Mutating a nanobody against a DUF6378 domain-containing protein

The target is a bacterial DUF6378 domain-containing protein, or possibly one domain of it.

Target sequence: MTNKRAECLDKAKECVCQSRESDHGSPEDSFKTIASLWTGYLDKTVTPTDVCMMMALLKVARVKTGHGKDDSFIDLAGYAACGMEVNRRADRLEQIQEIAEVSYE

Starting nanobody, numbered sequentially rather than by an antibody scheme: ELQLVESGGGLVQAGGSLTVSCAASGDISGILSMGWSRQAPGKERELVAEIILGRKIKYADTVKGRFTISRDNAKNTLYLQMNSLKPEDTAMYYCAARQFRKFYASLHWGQGTQVTVSG

Every structure and effect on binding here is a model's prediction, and none has been measured.

The first mutant is F103→V in CDR3, where the phenylalanine rests against target C15, V16, G78 and Y79. It is far inferior to the starting design by the score, so the start remains the baseline. The nanobody can no longer be placed with confidence, probably because valine is too short to fill the space the ring occupies.

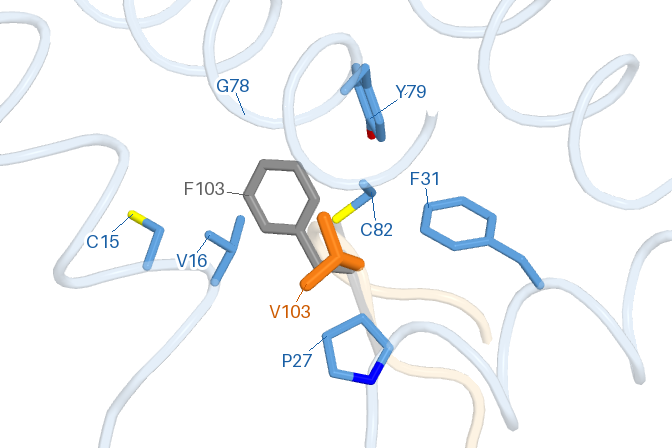
F103→V, with the old side chain in gray, the new one in orange, and target residues including C15, V16, G78 and Y79 in blue. Each close-up shows one of several predicted models, with close polar atoms joined by dashes; the description keeps to bonds found in a majority of the models.

Next come R98→I and R101→H, both in CDR3. R98 lies against target L37, while R101 has no consistent partner. By the score this pair is superior, and it becomes the baseline. I98 touches target T33, L37 and Y104, and H101 stays unengaged. Nanobody S33, I52 and A105 gain contacts, while the nanobody's own Y104 loses target S26 and P27. Isoleucine plausibly suits this largely nonpolar patch better than a charge does, though neither mutation is tested alone.

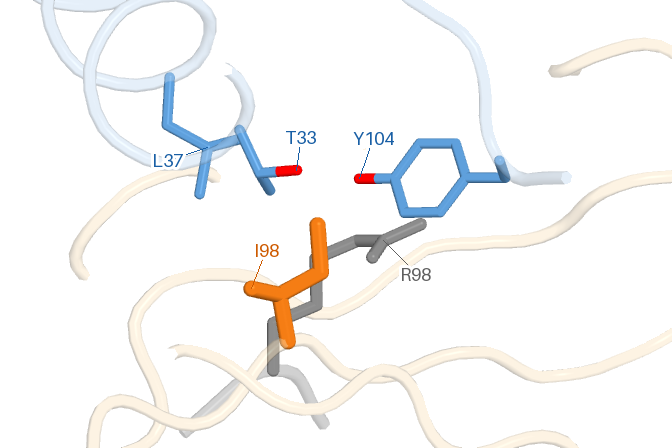
R98→I with target T33, L37 and Y104.

F103→N puts a small amide in place of the ring, which now also touches target D75. The score is far inferior, and the baseline stays. No reliable binding mode emerges, which suggests that asparagine lacks the bulk and nonpolar surface this site needs.

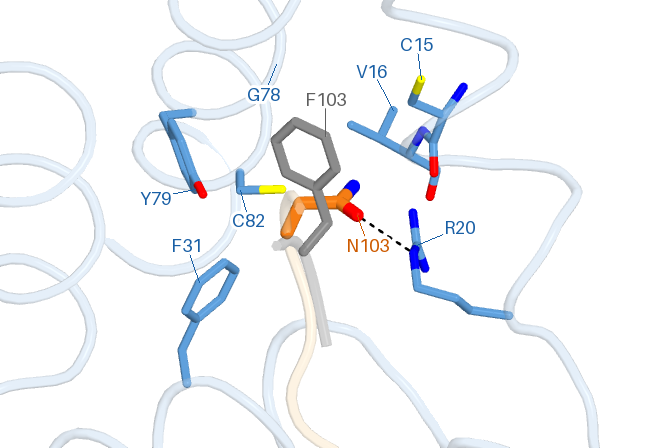
F103→N among target C15, V16, G78 and Y79.

In CDR2, L53→V is paired with K56→I. Both original residues lean on target Y41, and K56 also forms a hydrogen bond to the backbone of target G40 and a salt bridge with D43. This mutant is inferior by the score and is dropped. Both new residues still reach Y41, but nanobody I52 loses it, and the lysine's polar bonds are gone. Those bonds are a likely part of the cost, although shortening the leucine may matter too.

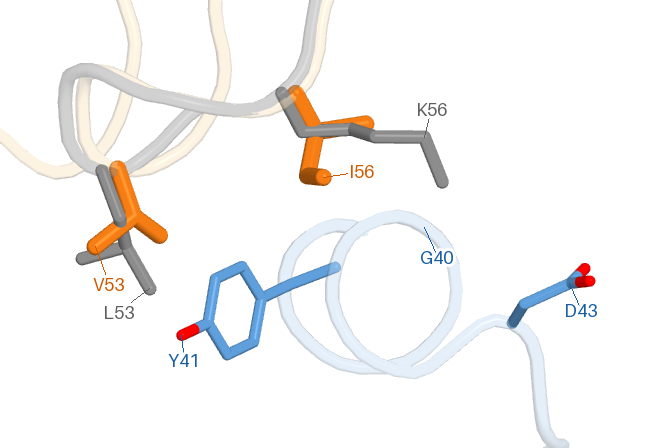
L53→V and K56→I beside target G40, Y41 and D43.

L32→N changes a CDR1 leucine that sits on target I34 and L37. It scores as superior and is carried forward. N32 makes a hydrogen bond to target W38, and nanobody F100 picks up target W38 and V51. The gain may come both from the new bond and from letting that neighboring ring settle further into the hydrophobic surface.

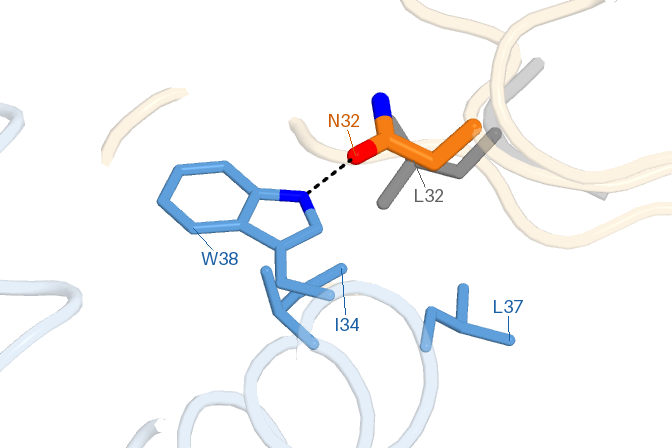
L32→N with target I34, L37 and W38.

The next mutant combines S33→D in CDR1 with I52→T in CDR2. S33 touches target L37 and hydrogen-bonds to target Y104, while I52 covers target L37, G40 and Y41. Far inferior by the score, the pair is discarded. The model finds no convincing arrangement of the two proteins. A charge beside L37 and a smaller hydrophobic cover over it could each be responsible.

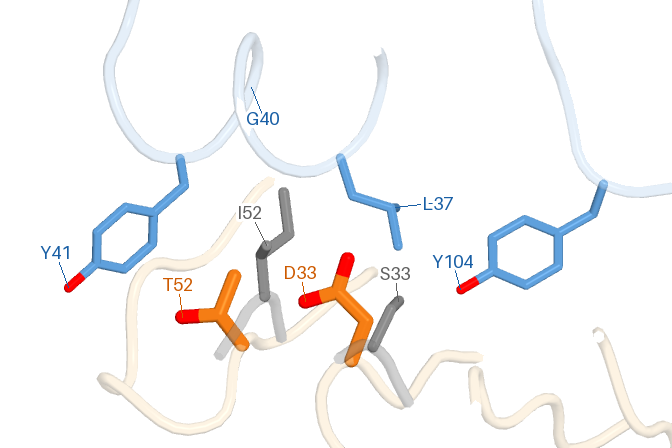
S33→D and I52→T laid onto the earlier design's pose, with target L37, G40, Y41 and Y104.

Nanobody Y104→W enlarges a CDR3 aromatic that contacts target H24. The score is about level, so the baseline keeps its tyrosine. The tryptophan meets target Q18 instead, nanobody A105 gains target T33, and nanobody L107 loses target E105. These look like roughly even trades.

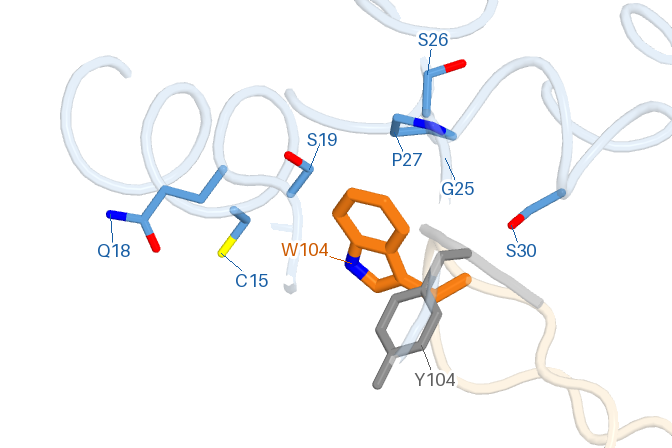
Nanobody Y104→W near target Q18, S26, P27 and S30.

I52→M is then tried with A105→Q in CDR3. I52 spans target L37, G40 and Y41, and A105 nestles against target S30 and I34, with a hydrogen bond from its backbone to S30. The baseline holds, as the mutant is far inferior by the score. Its position on the target becomes uncertain. Glutamine may be too long for a spot where the backbone comes so close, or flexible methionine may fit less well than isoleucine.

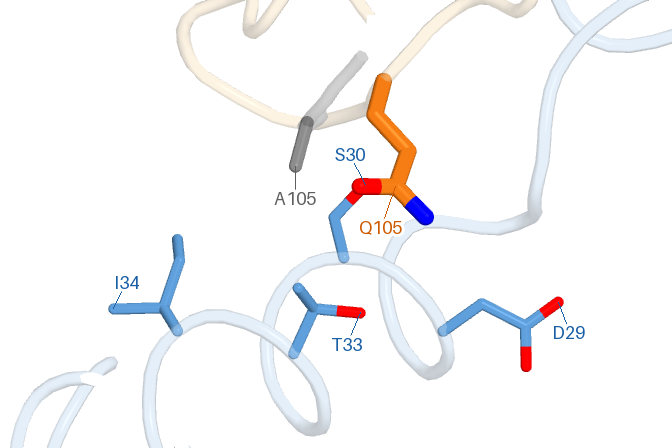
A105→Q with target D29, S30, T33 and I34.

K102→V and F103→L alter adjacent CDR3 residues. K102 forms a salt bridge with target D75 and bonds through its backbone to target Y79, while F103 occupies its site between target C15, V16, D75, G78 and Y79. The score puts this mutant far below the baseline, and it is set aside. With no dependable complex to inspect, the lost charge and the lost ring are both plausible causes.

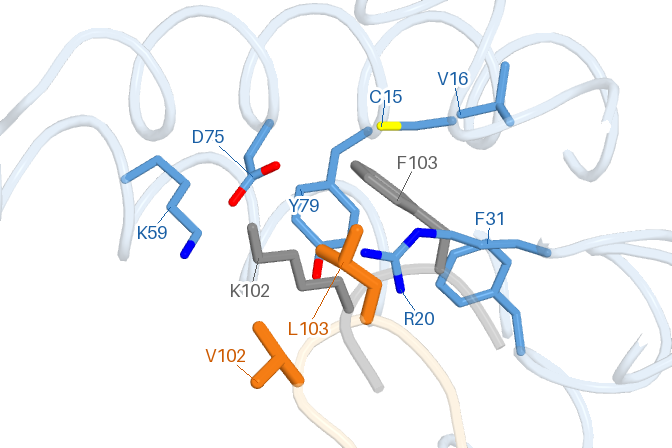
K102→V and F103→L near target C15, V16, D75 and Y79.

F103→H offers the same site a different ring, together with S106→Y at a CDR3 serine that only grazes target H24. The result is far inferior by the score and is not kept. H103 retains most of the phenylalanine's partners and hydrogen-bonds to the backbone of target D75, but loses C15. Y106 reaches target D23. Nanobody K56 and Y104 also gain hydrogen bonds, yet N32 loses its bond to target W38, and F100 loses target F31 and V51. The added polar contacts apparently cannot make up for disturbed hydrophobic packing.

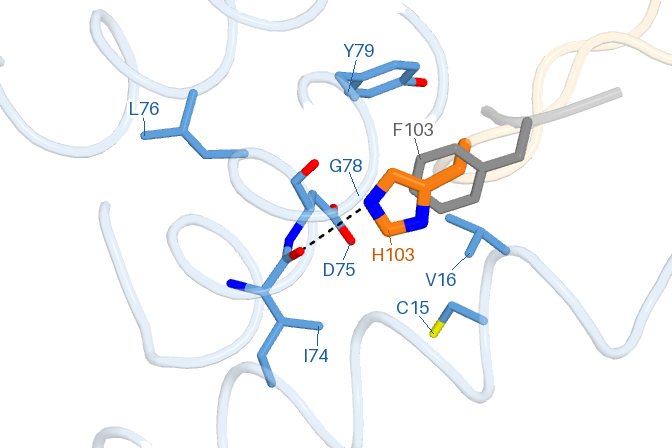
F103→H among target C15, V16, D75, G78 and Y79.

M34→W in CDR1 comes with A105→V. M34 just brushes target Y104, and A105 sits against target S30 and I34. This combination is superior by the score, and both mutations enter the baseline. W34 remains marginal to the interface, whereas V105 preserves the alanine's contacts, including the backbone bond, and adds target T33. A slightly larger hydrophobe may fill the gap better, but an indirect contribution from the tryptophan cannot be excluded.

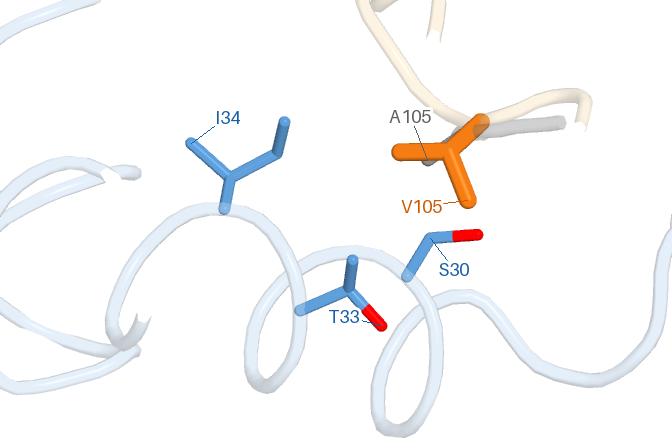
A105→V against target S30, T33 and I34.

N32→L and V105→A restore two starting residues. In the baseline, N32 touches target I34 and bonds to W38, and V105 covers target S30, T33 and I34. The reversion scores as inferior, so N32 and V105 stay. L32 moves to target L37, A105 lacks the T33 contact, and nanobody F100 loses target F31, W38 and V51. That fits the idea that N32 helps seat F100.

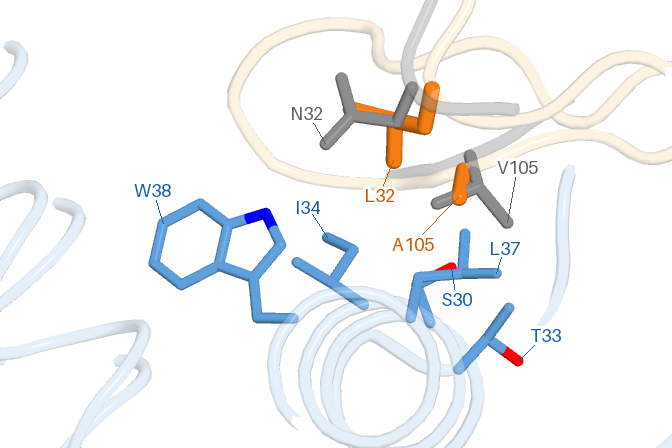
N32→L and V105→A with target S30, T33, I34, L37 and W38.

R55→L changes a CDR2 arginine that skims target Y41, and is paired with F103→L at the ring lying between target V16 and Y79. By the score the mutant is far inferior, and the baseline is unchanged. No trustworthy placement is found. Given the single mutants at 103, losing phenylalanine is the likelier cause, though R55→L is never tested separately.

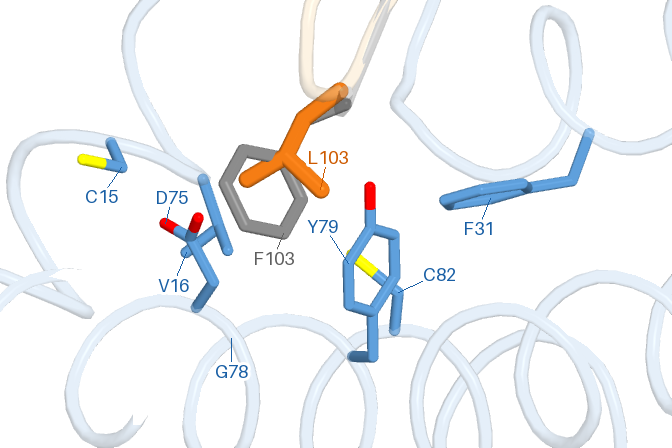
F103→L among target C15, V16, D75, G78 and Y79.

L53→G and K56→R return to the CDR2 pair on target Y41, where the lysine also binds target G40 and D43. They prove far inferior by the score and are dropped. R56 keeps the salt bridge and shifts its hydrogen bond to the backbone of Y41, which G53 hardly reaches. Nanobody K58 gains bonds to target G40 and D43, but N32 loses target I34 and W38, and F100 trades target F31 for L37. Removing the leucine or lengthening the cation may shift the wider interface, and the salt bridge alone seems insufficient.

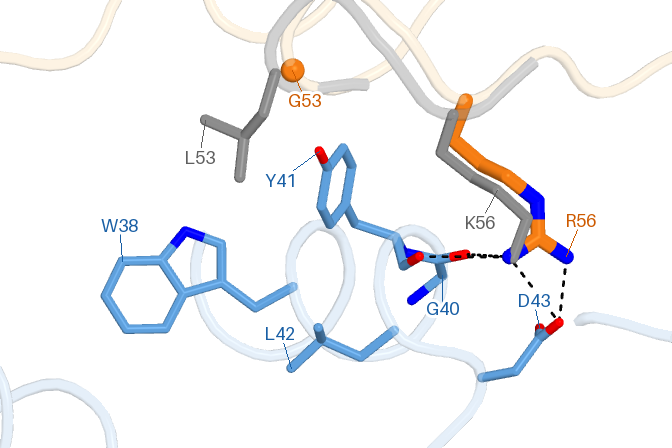
L53→G and K56→R beside target W38, G40, Y41 and D43.

L53→F and K56→Y put aromatics in place of the same leucine on target Y41 and lysine bound to target G40 and D43. The score is far inferior, and neither is retained. F53 contacts target W38 and Y41, and Y56 contacts G40 and Y41. However, the lysine's salt bridge and hydrogen bond disappear, and nanobody I52 and K58 both lose target G40. The rings probably crowd this edge while giving up its polar anchoring.

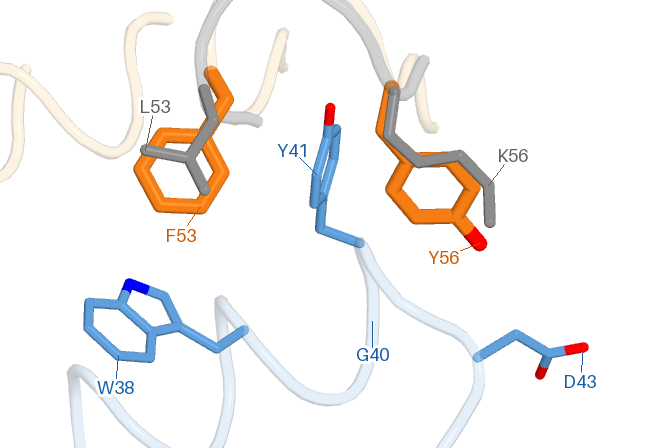
L53→F and K56→Y with target W38, G40, Y41 and D43.

W34→E is combined with nanobody Y104→L. W34 has only a glancing contact with target Y104, while the nanobody's tyrosine lies against target R20 and H24. This mutant is far inferior by the score, so the baseline stands. The model cannot settle on a complex, which these modest contacts do not readily explain. Position 34 usually points into a nanobody's core, so a charge there might disrupt the fold, although the lost aromatic at 104 could also matter.

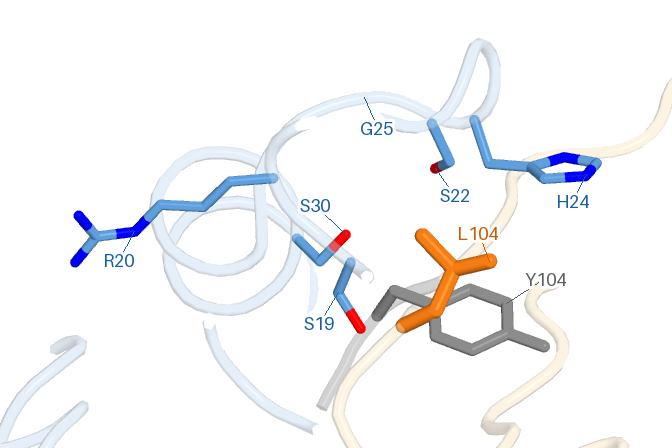
Nanobody Y104→L near target R20, S22, H24 and G25.

The best design overall carries L32→N, M34→W, R98→I, R101→H and A105→V. It is far superior to the start by the score, and its interface is predicted with confidence.

Final sequence: ELQLVESGGGLVQAGGSLTVSCAASGDISGINSWGWSRQAPGKERELVAEIILGRKIKYADTVKGRFTISRDNAKNTLYLQMNSLKPEDTAMYYCAAIQFHKFYVSLHWGQGTQVTVSG

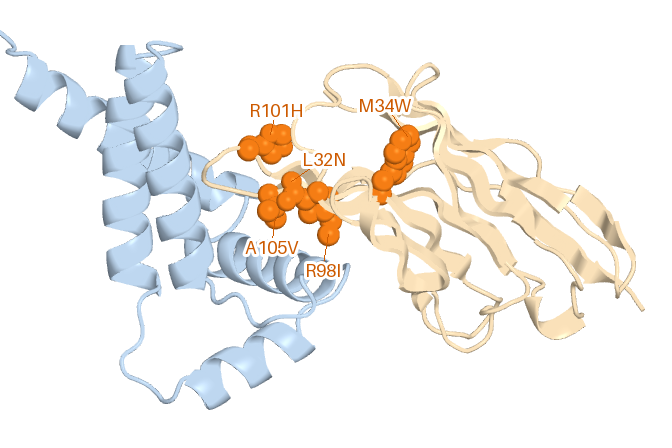
The final complex, with the target in pale blue, the nanobody in pale orange, and side chains that differ from the start as orange spheres.

The predictions favor a binder built around a hydrophobic CDR3. The clearest preference is for phenylalanine at 103, against target C15, V16, D75, G78 and Y79. Valine and asparagine each fail there alone, and leucine and histidine fail in combinations. In the best model, F100 covers target F31, I34, W38, V51 and M55, and K102 pairs with target D75. Compact hydrophobes at 98 and 105 line the target helix from S30 to L37, though each arrives with a second mutation. Nanobody position 104 accepts either tyrosine or tryptophan.

Around that core, the predictions favor a few well-placed polar groups: N32 for target W38, S33 for target Y104, and K56 for target G40 and D43, with aliphatic I52 and L53 against target Y41. Beyond replacing F103, the changes to avoid are known only from paired mutations: acids at 33 or 34, threonine or methionine at 52, glutamine at 105, valine at 102, leucine at 55 or 104, and shrinking or enlarging the 53 and 56 pair. A new local contact is a poor bargain in these models when the packing around F100 and F103 suffers for it.